The starting design is a 112-residue nanobody modelled against a GNAT family N-acetyltransferase from Sphingomonas.

Target: MTIIDDRDNHGKMTHQDMKPDRITFRDECPADAAVIRRAHASHWRAPPGFDLPAALLAPLLDQQHRLQERHIAATHPGADRRMIITDGVAVGRICLNRDARPWQIVDFALVVDAQGLGIGRAVLNAVKDEAARAGAAILLEVARDNARAQAFYHRAGFGPAGGDSGTHFRLMWSIG

Starting nanobody: EVQLVESGGGLVQAGGSLRLSCVASGINLELRLLAWYRQPPGNERDWVATILDDLLLYADSVKGRFTVSRDNAKNTLYLQMNSLEPEDTATYYCWDKKYNIWGQGTLVTVSS

Folding the sequences together gives this model.
């Protein structure tokens, strides 16, 4: 199982009293490609020592997005691909594979304008409520070098699941 | 146990050609963001070329003379260097973005 999960929700504790009370989901459609590409690009993190000229970054991020999409389609063809809607506007996407237990968050990204506003927490809470009703745990992978996402998922009740890779931790949430 | 090992460096006359290899172990290079960098003597490391699937990017100083490629069956990244100039003298390194690892480098010396 390979998951690209580098959501950075910036330790949203300082925004806890901002409550996005109108998040909804809808199925992804081809017109959403631009929003998804922007969301993936906003979670890019250059590792130490990477020094690519800024003008070349956009085509690189576009290629990375295409490869991510191809990987998700190949490895999770039945995944539930949901656009995240707040105030009538698509602000990100979550891909949720429910074909097996545990359920899997395959991809979860927000555009930069939607980060730090409690939207990520609201999305996770909605998915956790669904999983609880289904009697399912939730598994995800988070990059080892993404401390902010790790802290975000930890605060959301995810803990170690074992089976970590050289690049990612595996985290799990369950009712209990 | 993830390693990148460069080879193919050496002494070459200006105008000559050289092909560098970077053999990977412990990872599969297919569909990865990979790059070549170089460090001229006494200078900082400079970006040379990047490959991600079919996207190839080159520094202006090497564009048209250098070609990056990957052989998936051999798990090897290549840098073909043509029309070499003395200014290309450097230790060349390959790099993998996912693990943020570098090879040990291979020295290229271009004499006039």
């Amino acid at each position: 199982m390979t998951i690209i999960d580098d959501r950075d929700n910036h330790g949203k504790m300082t925004h806890q009293d901002m409550k996005p009370d109108r998040i909804t989901f809808r199925d992804e459609c081809p017109a959403d490609a631009a929003v998804i590409r922007r969301a993936h690009a906003s979670h890019w993190r250059a590792p130490p020592g990477f020094d690519l000229p800024a003008a070349l970054l956009a085509p690189l991020l576009d290629q990375q997005h295409r490869l991510q999409e191809r990987h998700i389609a190949a490895t999770h063809p039945g995944a539930d691909r949901r656009m995240i809607i707040t105030d009538g506007v698509a602000v990100g996407r979550i891909c949720l594979n429910r074909d097996a237990r545990p359920w899997q968050i395959v991809d979860f990204a927000l555009v930069v304008d939607a980060q730090g506003l409690g939207i990520g927490r609201a999305v996770l809470n909605a998915v956790k409520d669904e999983a609880a009703r289904a009697g399912a745990a939730i598994l995800l992978e988070v990059a080892r070098d993404n401390a902010r996402a790790q802290a975000f998922y930890h605060r959301a009740g995810f803990g170690p699941a074992g089976g970590d890779s050289g690049t990612h931790f595996r985290l799990m949430w369950s009712i209990g | 146990e993830v390693q990148l090992v460069e080879s193919g460096g050496g002494l070459v006359q200006a105008g000559g050609s050289l092909r560098l290899s970077c053999v990977a172990s412990g990872i599969n290079l297919e569909l990865r963001l990979l790059a070549w960098y170089r460090q001229p003597p006494g200078n900082e490391r400079d970006w040379v070329a990047t490959i991600l699937d079919d996207l190839l990017l080159y520094a202006d100083s090497v564009k048209g003379r250098f070609t990056v490629s990957r052989d998936n069956a051999k798990n090897t990244l290549y840098l073909q260097m043509n029309s070499l100039e003395p200014e290309d003298t450097a230790t060349y390194y390959c790099w993998d973005k996912k693990y943020n690892i570098w090879g040990q480098g291979t020295l290229v010396t271009v004499s006039s």

Numbering runs sequentially along each chain, with no antibody scheme. All structures and outcomes here are computed, not measured.

The nanobody's CDR2 lies along a helical stretch of the target, with binder L52 against target L60, Q63, Q64 and L67. CDR3 meets the target loops around P47 and T167, while framework residues Y37 and W47 reach the target segment from D51 to L56. Each round is compared with the reference, the best design so far, beginning with this one.

## Round 1: L31→I, L52→I

Introduced into the reference, L31→I and L52→I produce a large loss in predicted binding. Binder L31 only grazes the target, whereas binder L52 fits against the helix and hydrogen-bonds through its backbone to target Q63. Isoleucine branches closer to the backbone and may spoil that fit, but the variant cannot be placed reliably.

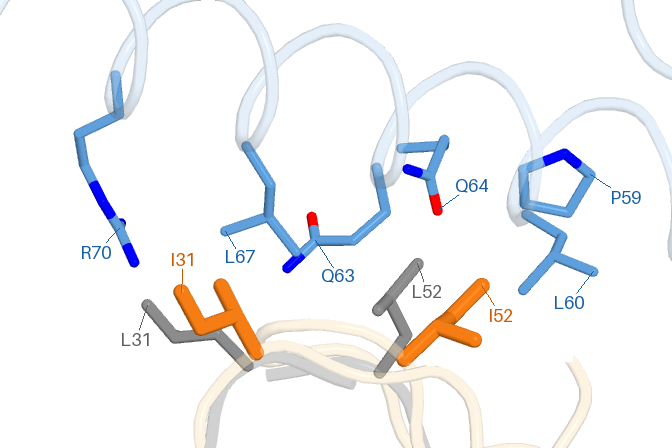
L52→I and L31→I near target L60, Q63 and L67, with old side chains gray, new ones orange and target residues blue. These views use one predicted model apiece and draw its polar contacts as dashes; the discussion ignores those that don't recur across predictions.

## Round 2: D54→Y

Per the model, D54→Y probably impairs recognition of the target. Binder D54 hydrogen-bonds to target Q63, a role that suits a short polar side chain. A bulky ring may be unable to reproduce that geometry, though the variant's placement is uncertain.

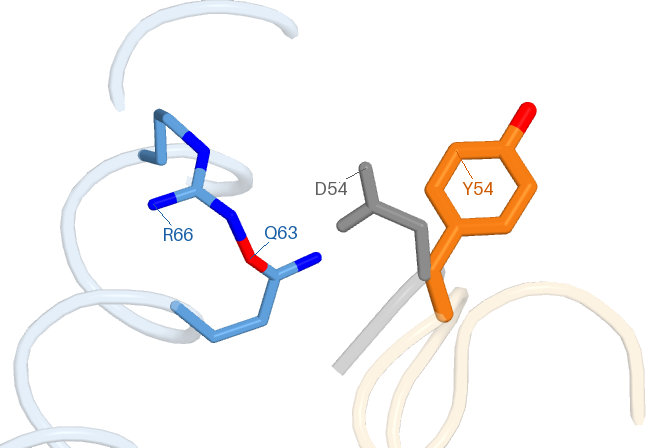
D54→Y beside target Q63 and R66.

## Round 3: K97→R

Set against the reference, the K97→R variant is indistinguishable in predicted binding. Arginine keeps lysine's contacts with target W44 and P47 and adds a hydrogen bond to the backbone of target R45. The extra bond brings no evident benefit, and the starting design remains the reference.

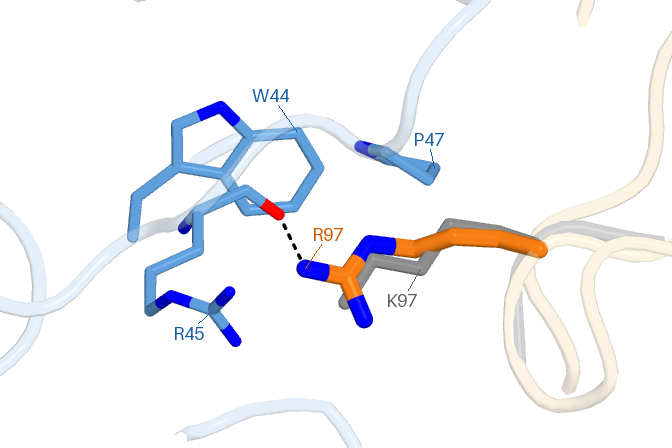
K97→R beside target W44, R45 and P47.

## Round 4: R32→E, D53→Y, K97→R

Together, R32→E, D53→Y and K97→R produce a gain in predicted binding. Binder position 32 has no stable contact before or after. Y53 still rests on target L67 but gives up aspartate's hydrogen bond to target Q63 and salt bridge with target R70. R97 again bonds to the backbone of target R45.

Since K97→R alone is neutral, the gain presumably needs at least one of the other replacements. All three are carried forward.

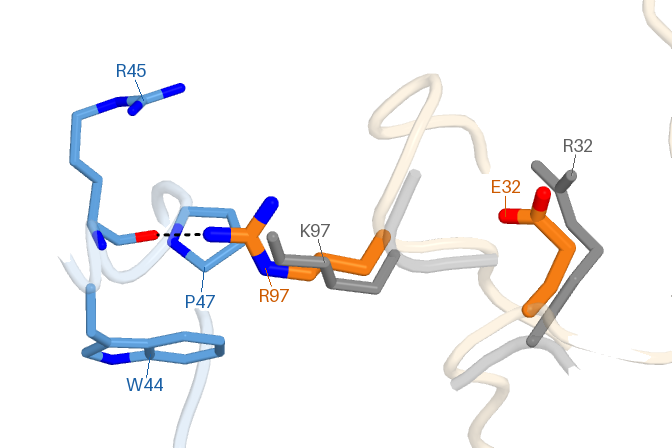
K97→R and R32→E, with target W44, R45 and P47.

## Round 5: L52→R, D54→T, Y58→W

The model suggests that L52→R, D54→T and Y58→W severely impair recognition. No dependable complex emerges. Binder Y58 only brushes target L56, so suspicion falls on the other two: arginine brings charge between target L60 and L67, and threonine may lose the bond to target Q63.

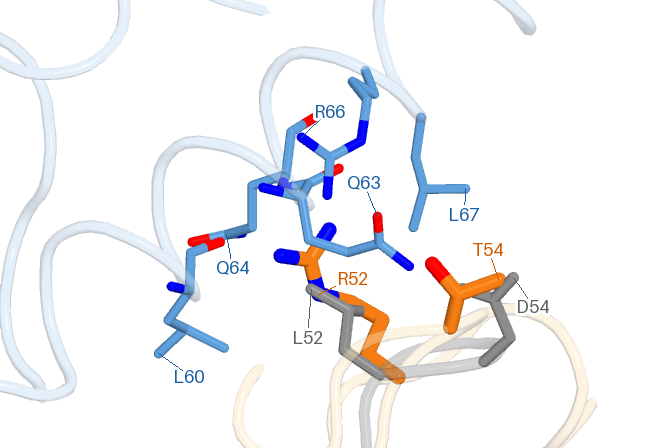
L52→R and D54→T overlaid on the earlier pose, near target L60, Q63 and L67.

## Round 6: K98→D

Compared with the reference, the K98→D variant is far superior in predicted binding. Lysine lies against target T167, which aspartate hardly reaches. Elsewhere, binder Y37 gains contact with target F50, and binder L57 with target L60.

The local contacts do not explain so large a gain, though the charge reversal may let the nanobody settle better overall. D98 joins the reference.

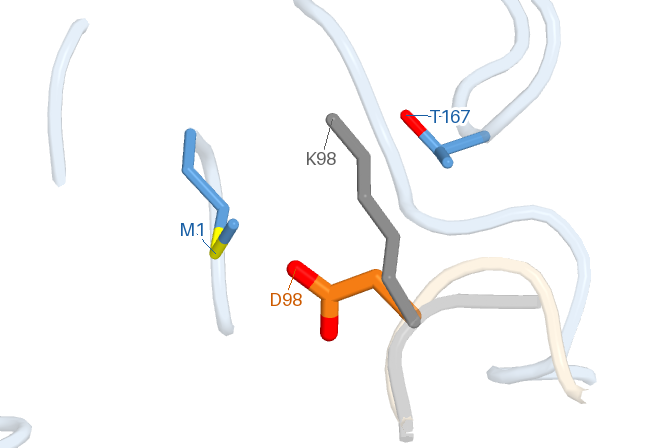
K98→D with target M1 and T167.

## Round 7: R97→Y

Placed in the new reference, R97→Y produces a loss in predicted binding. Tyrosine keeps the contact with target P47 and the bond to the backbone of target R45, and it touches target W44. However, it cannot form the salt bridge that R97 now makes with target D145, and both contacts gained in round 6 disappear. Either change could contribute.

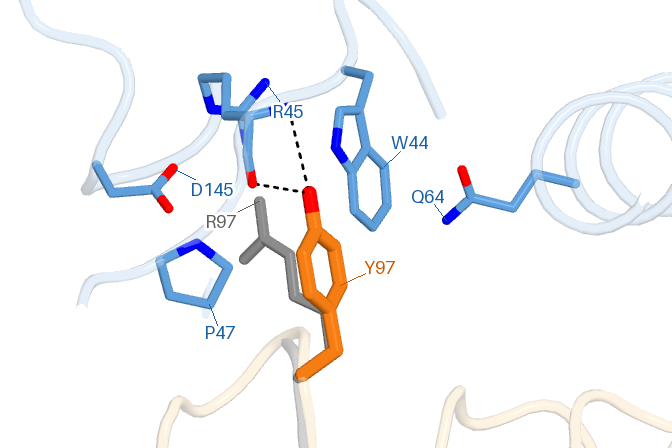
R97→Y among target W44, R45, P47 and D145.

## Round 8: L52→W, R97→K

Per the model, L52→W with R97→K probably weakens recognition greatly. The variant has no trustworthy pose. Tryptophan may be too large for leucine's place against target L60, Q64 and L67, although lysine could also disturb the contacts with target R45 and D145.

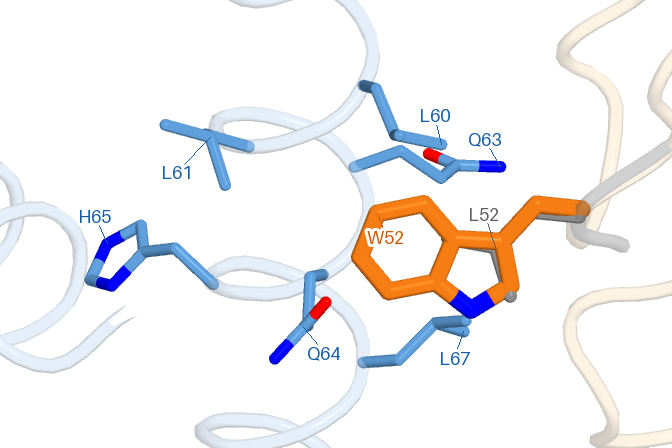
L52→W overlaid on the earlier pose, among target L60, Q63, Q64 and L67.

## Round 9: L57→V, Y99→G

The variant with L57→V and Y99→G is set against the reference, and its computed binding is superior. Valine stays against the target's L52 and L60 and trades target L56 for F50. Glycine largely gives up tyrosine's contacts with target G166 and T167.

The whole nanobody shifts. Binder V2 reaches target G166, and binder Y37 moves from target F50 to P48, bonding to its backbone. Binder L33 and W47 lose target L60 and L56, respectively. Binder D98 now forms a salt bridge with target R45 and backbone hydrogen bonds with target R144 and D145. Smaller side chains may permit this seating, but neither replacement is tested alone. Both are kept.

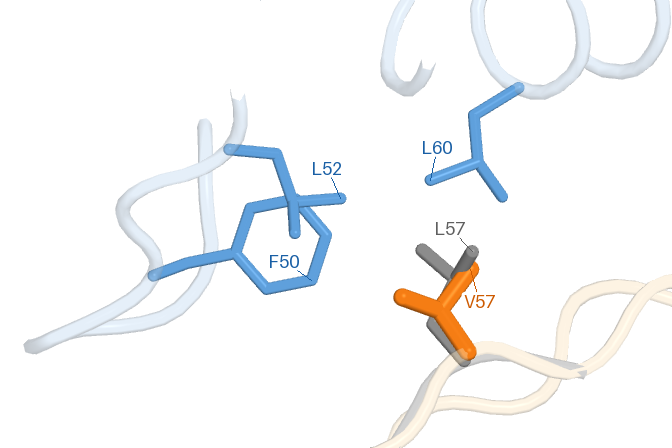
L57→V near target F50, L52 and L60, with the old binder laid onto the new pose.

## Round 10: L33→M, W95→N, D98→G

Introducing L33→M, W95→N and D98→G produces a large loss in predicted binding. Three contact sites change at once: binder L33 on target W44, W95 on target P47 and P48, and D98 at target R45. Aromatic rings stack well on prolines, so losing W95 is plausibly costly, but no reliable structure shows which replacement matters most.

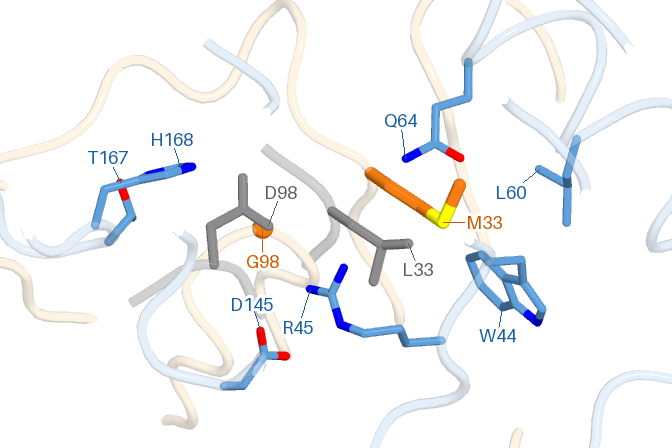
D98→G and L33→M, with target W44, R45, D145 and H168.

## Round 11: R97→S

According to the model, R97→S probably impairs recognition severely. In the reference, R97 hydrogen-bonds to both the backbone of target R45 and target Q64, linking loop and helix. Serine is presumably too short to span them, and the variant finds no convincing position.

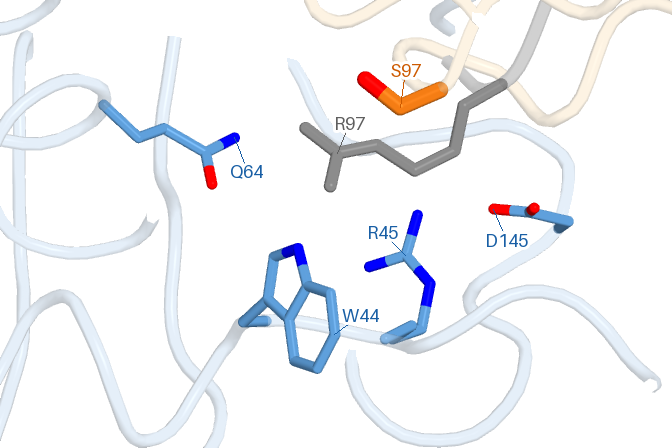
R97→S among target W44, R45, Q64 and D145.

## Round 12: E32→S, D98→S, G99→Y

Beside the reference, the variant with E32→S, D98→S and G99→Y is far inferior in predicted binding. Its pose is unresolved. Binder E32 and G99 scarcely meet the target, but S98 cannot keep the salt bridge with target R45, and restoring tyrosine at 99 may obstruct the shifted seating.

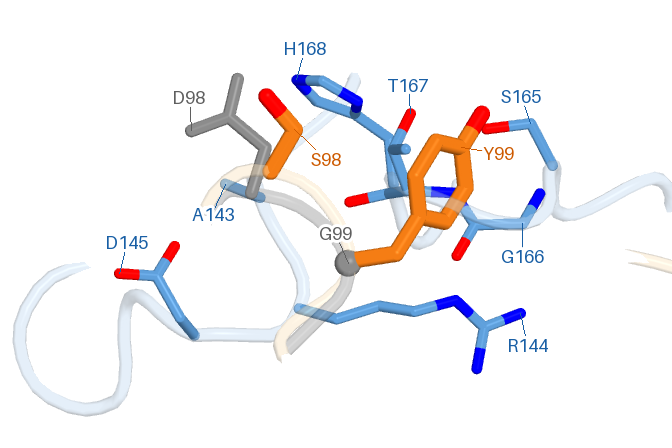
D98→S and G99→Y overlaid on the earlier pose, near target R144, D145, G166 and T167.

## Round 13: L52→M, D98→Y

Added to the reference, L52→M and D98→Y produce a steep drop in predicted binding. Methionine touches target W44 and L60 but loses target Q63, Q64 and L67. Tyrosine preserves aspartate's backbone bonds and its contacts with target A143 and H168, but not the salt bridge. Binder L55 and V57 also each lose a helix contact. New contacts at target G49 and Q64, from binder W47 and Y53, apparently do not compensate.

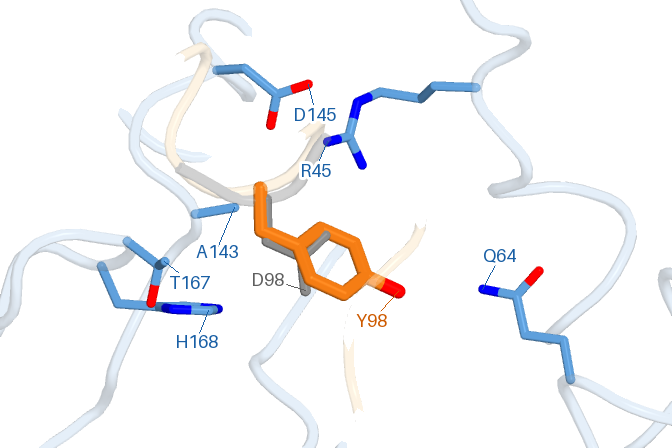
D98→Y among target R45, A143, D145 and H168.

## Round 14: D54→E, W95→E

The model indicates that D54→E with W95→E greatly impairs recognition. Glutamate lengthens the side chain that bonds to target Q63 and substitutes a charge for the ring covering target P47 and P48. The latter seems the harsher change, but the two are not separated and the complex cannot be modelled with confidence.

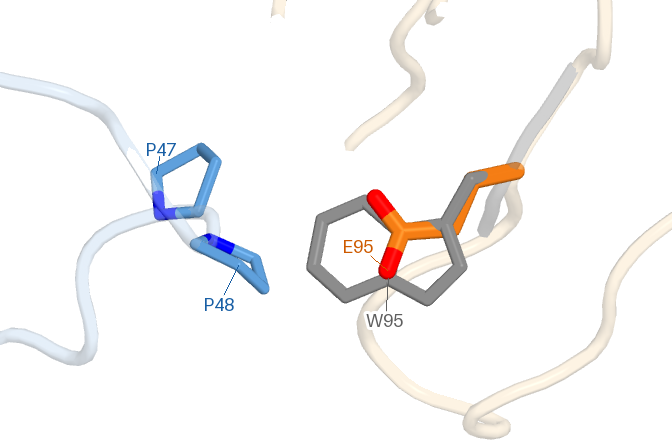
W95→E overlaid on the earlier pose, beside target P47 and P48.

## Round 15: Y53→H, L55→I

Set against the reference, the variant with Y53→H and L55→I shows about the same predicted binding. Histidine, like tyrosine, rests on target Q63 and L67. Isoleucine keeps target P59 and L60 and adds Q63, while binder L52 loses its backbone bond to that glutamine. These similar side chains seem tolerated, but the reference stays.

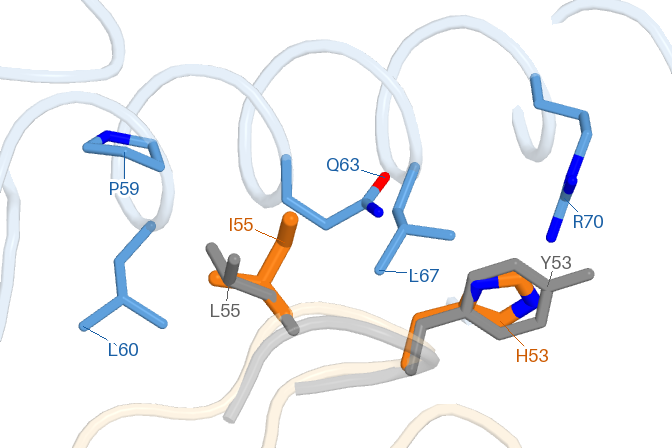
L55→I and Y53→H along target P59, L60, Q63 and L67.

## Round 16: R97→K

Introduced into the reference, R97→K produces a loss in predicted binding. Lysine keeps the bond to the backbone of target R45, touches target W44 and pairs with target D145. However, the hydrogen bond to target Q64 goes, and binder V57 leaves target L60.

The two residues are equivalent in round 3, where neither bonds to target Q64. Arginine's branched, hydrogen-bonding tip may pay off once the pose offers it that second partner.

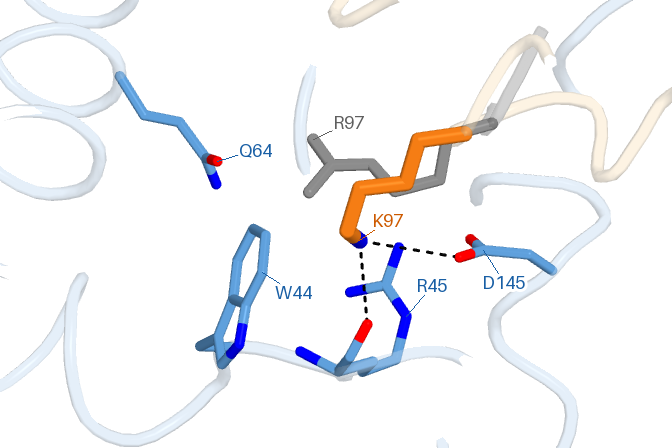
R97→K among target W44, R45, Q64 and D145.

## Round 17: L55→H, G99→N

Per the model, L55→H with G99→N probably damages recognition badly. No credible pose results. Histidine brings polarity to a nonpolar contact with target P59 and L60, and asparagine adds bulk where glycine skims target R144, G166 and T167. Either could be responsible.

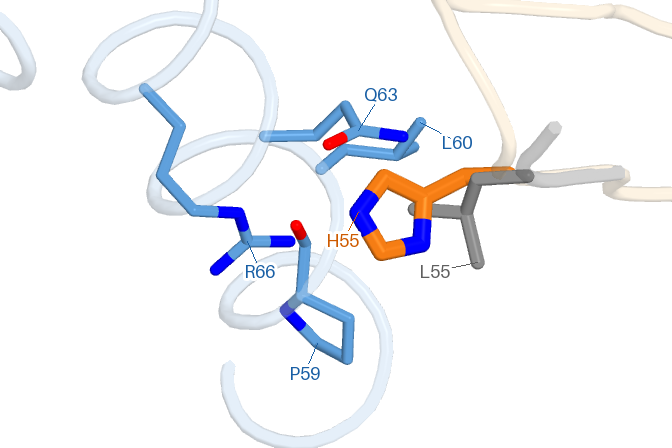
L55→H overlaid on the earlier pose, near target P59, L60 and Q63.

## Round 18: E32→T, R97→W, N100→K

Weighed against the reference, the variant with E32→T, R97→W and N100→K is far inferior in computed binding. Binder E32 is peripheral, N100 rests on target D145, and tryptophan is unlikely to reproduce arginine's two hydrogen bonds. Lysine might seem suited to the acidic target D145, but without a reliable pose that pairing cannot be judged.

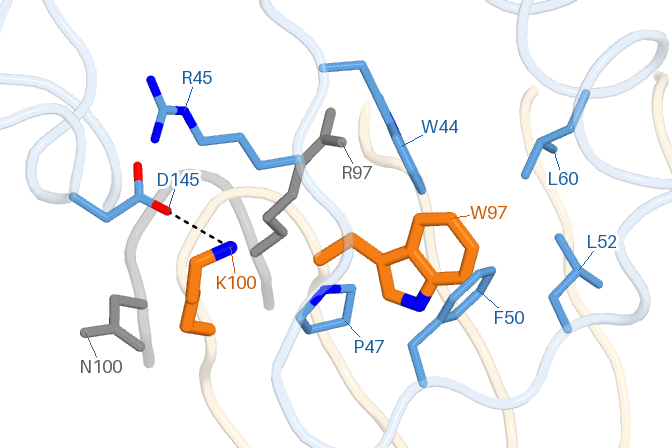
R97→W and N100→K, with target W44, R45, P47 and D145.

## What the target asks of a binder

The best design is the reference from round 9. It carries R32→E, D53→Y, L57→V, K97→R, K98→D and Y99→G, has a confidently modelled interface, and is predicted to bind far better than the start.

Final nanobody: EVQLVESGGGLVQAGGSLRLSCVASGINLELELLAWYRQPPGNERDWVATILYDLLVYADSVKGRFTVSRDNAKNTLYLQMNSLEPEDTATYYCWDRDGNIWGQGTLVTVSS

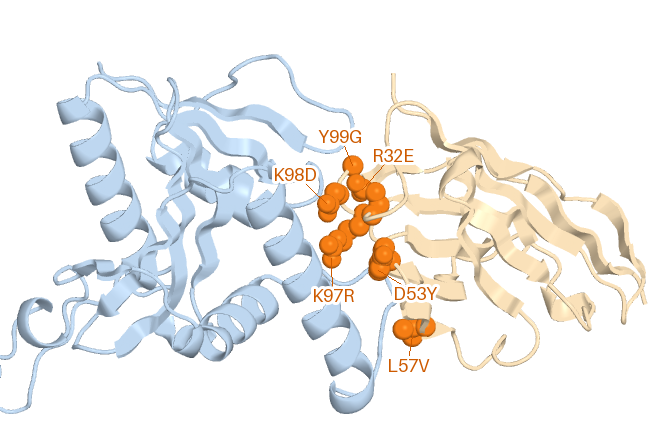
The final complex, with the target pale blue, the binder pale orange and side chains that differ from the start as orange spheres.

Along the target helix, the predictions favor leucine at binder position 52, aspartate at 54 to bond with target Q63, and aliphatic side chains at 55 and 57. A ring suits binder position 53, where histidine is tolerated alongside isoleucine at 55.

At the target loops, they favor binder W95 over target P47 and P48, binder R97 bridging target R45 and Q64, and binder D98 paired with target R45 while its backbone bonds to target R144 and D145. Binder G99 may leave room for this arrangement, and binder L33, Y37 and W47 support it against target W44, P48 and F50.

The predictions disfavor tyrosine at binder position 54 and giving up arginine at 97 once D98 is present. Every variant that replaces binder L52, W95 or D98 also fares far worse. Those replacements always come with others, so their individual costs are inferred, but all three residues look best preserved.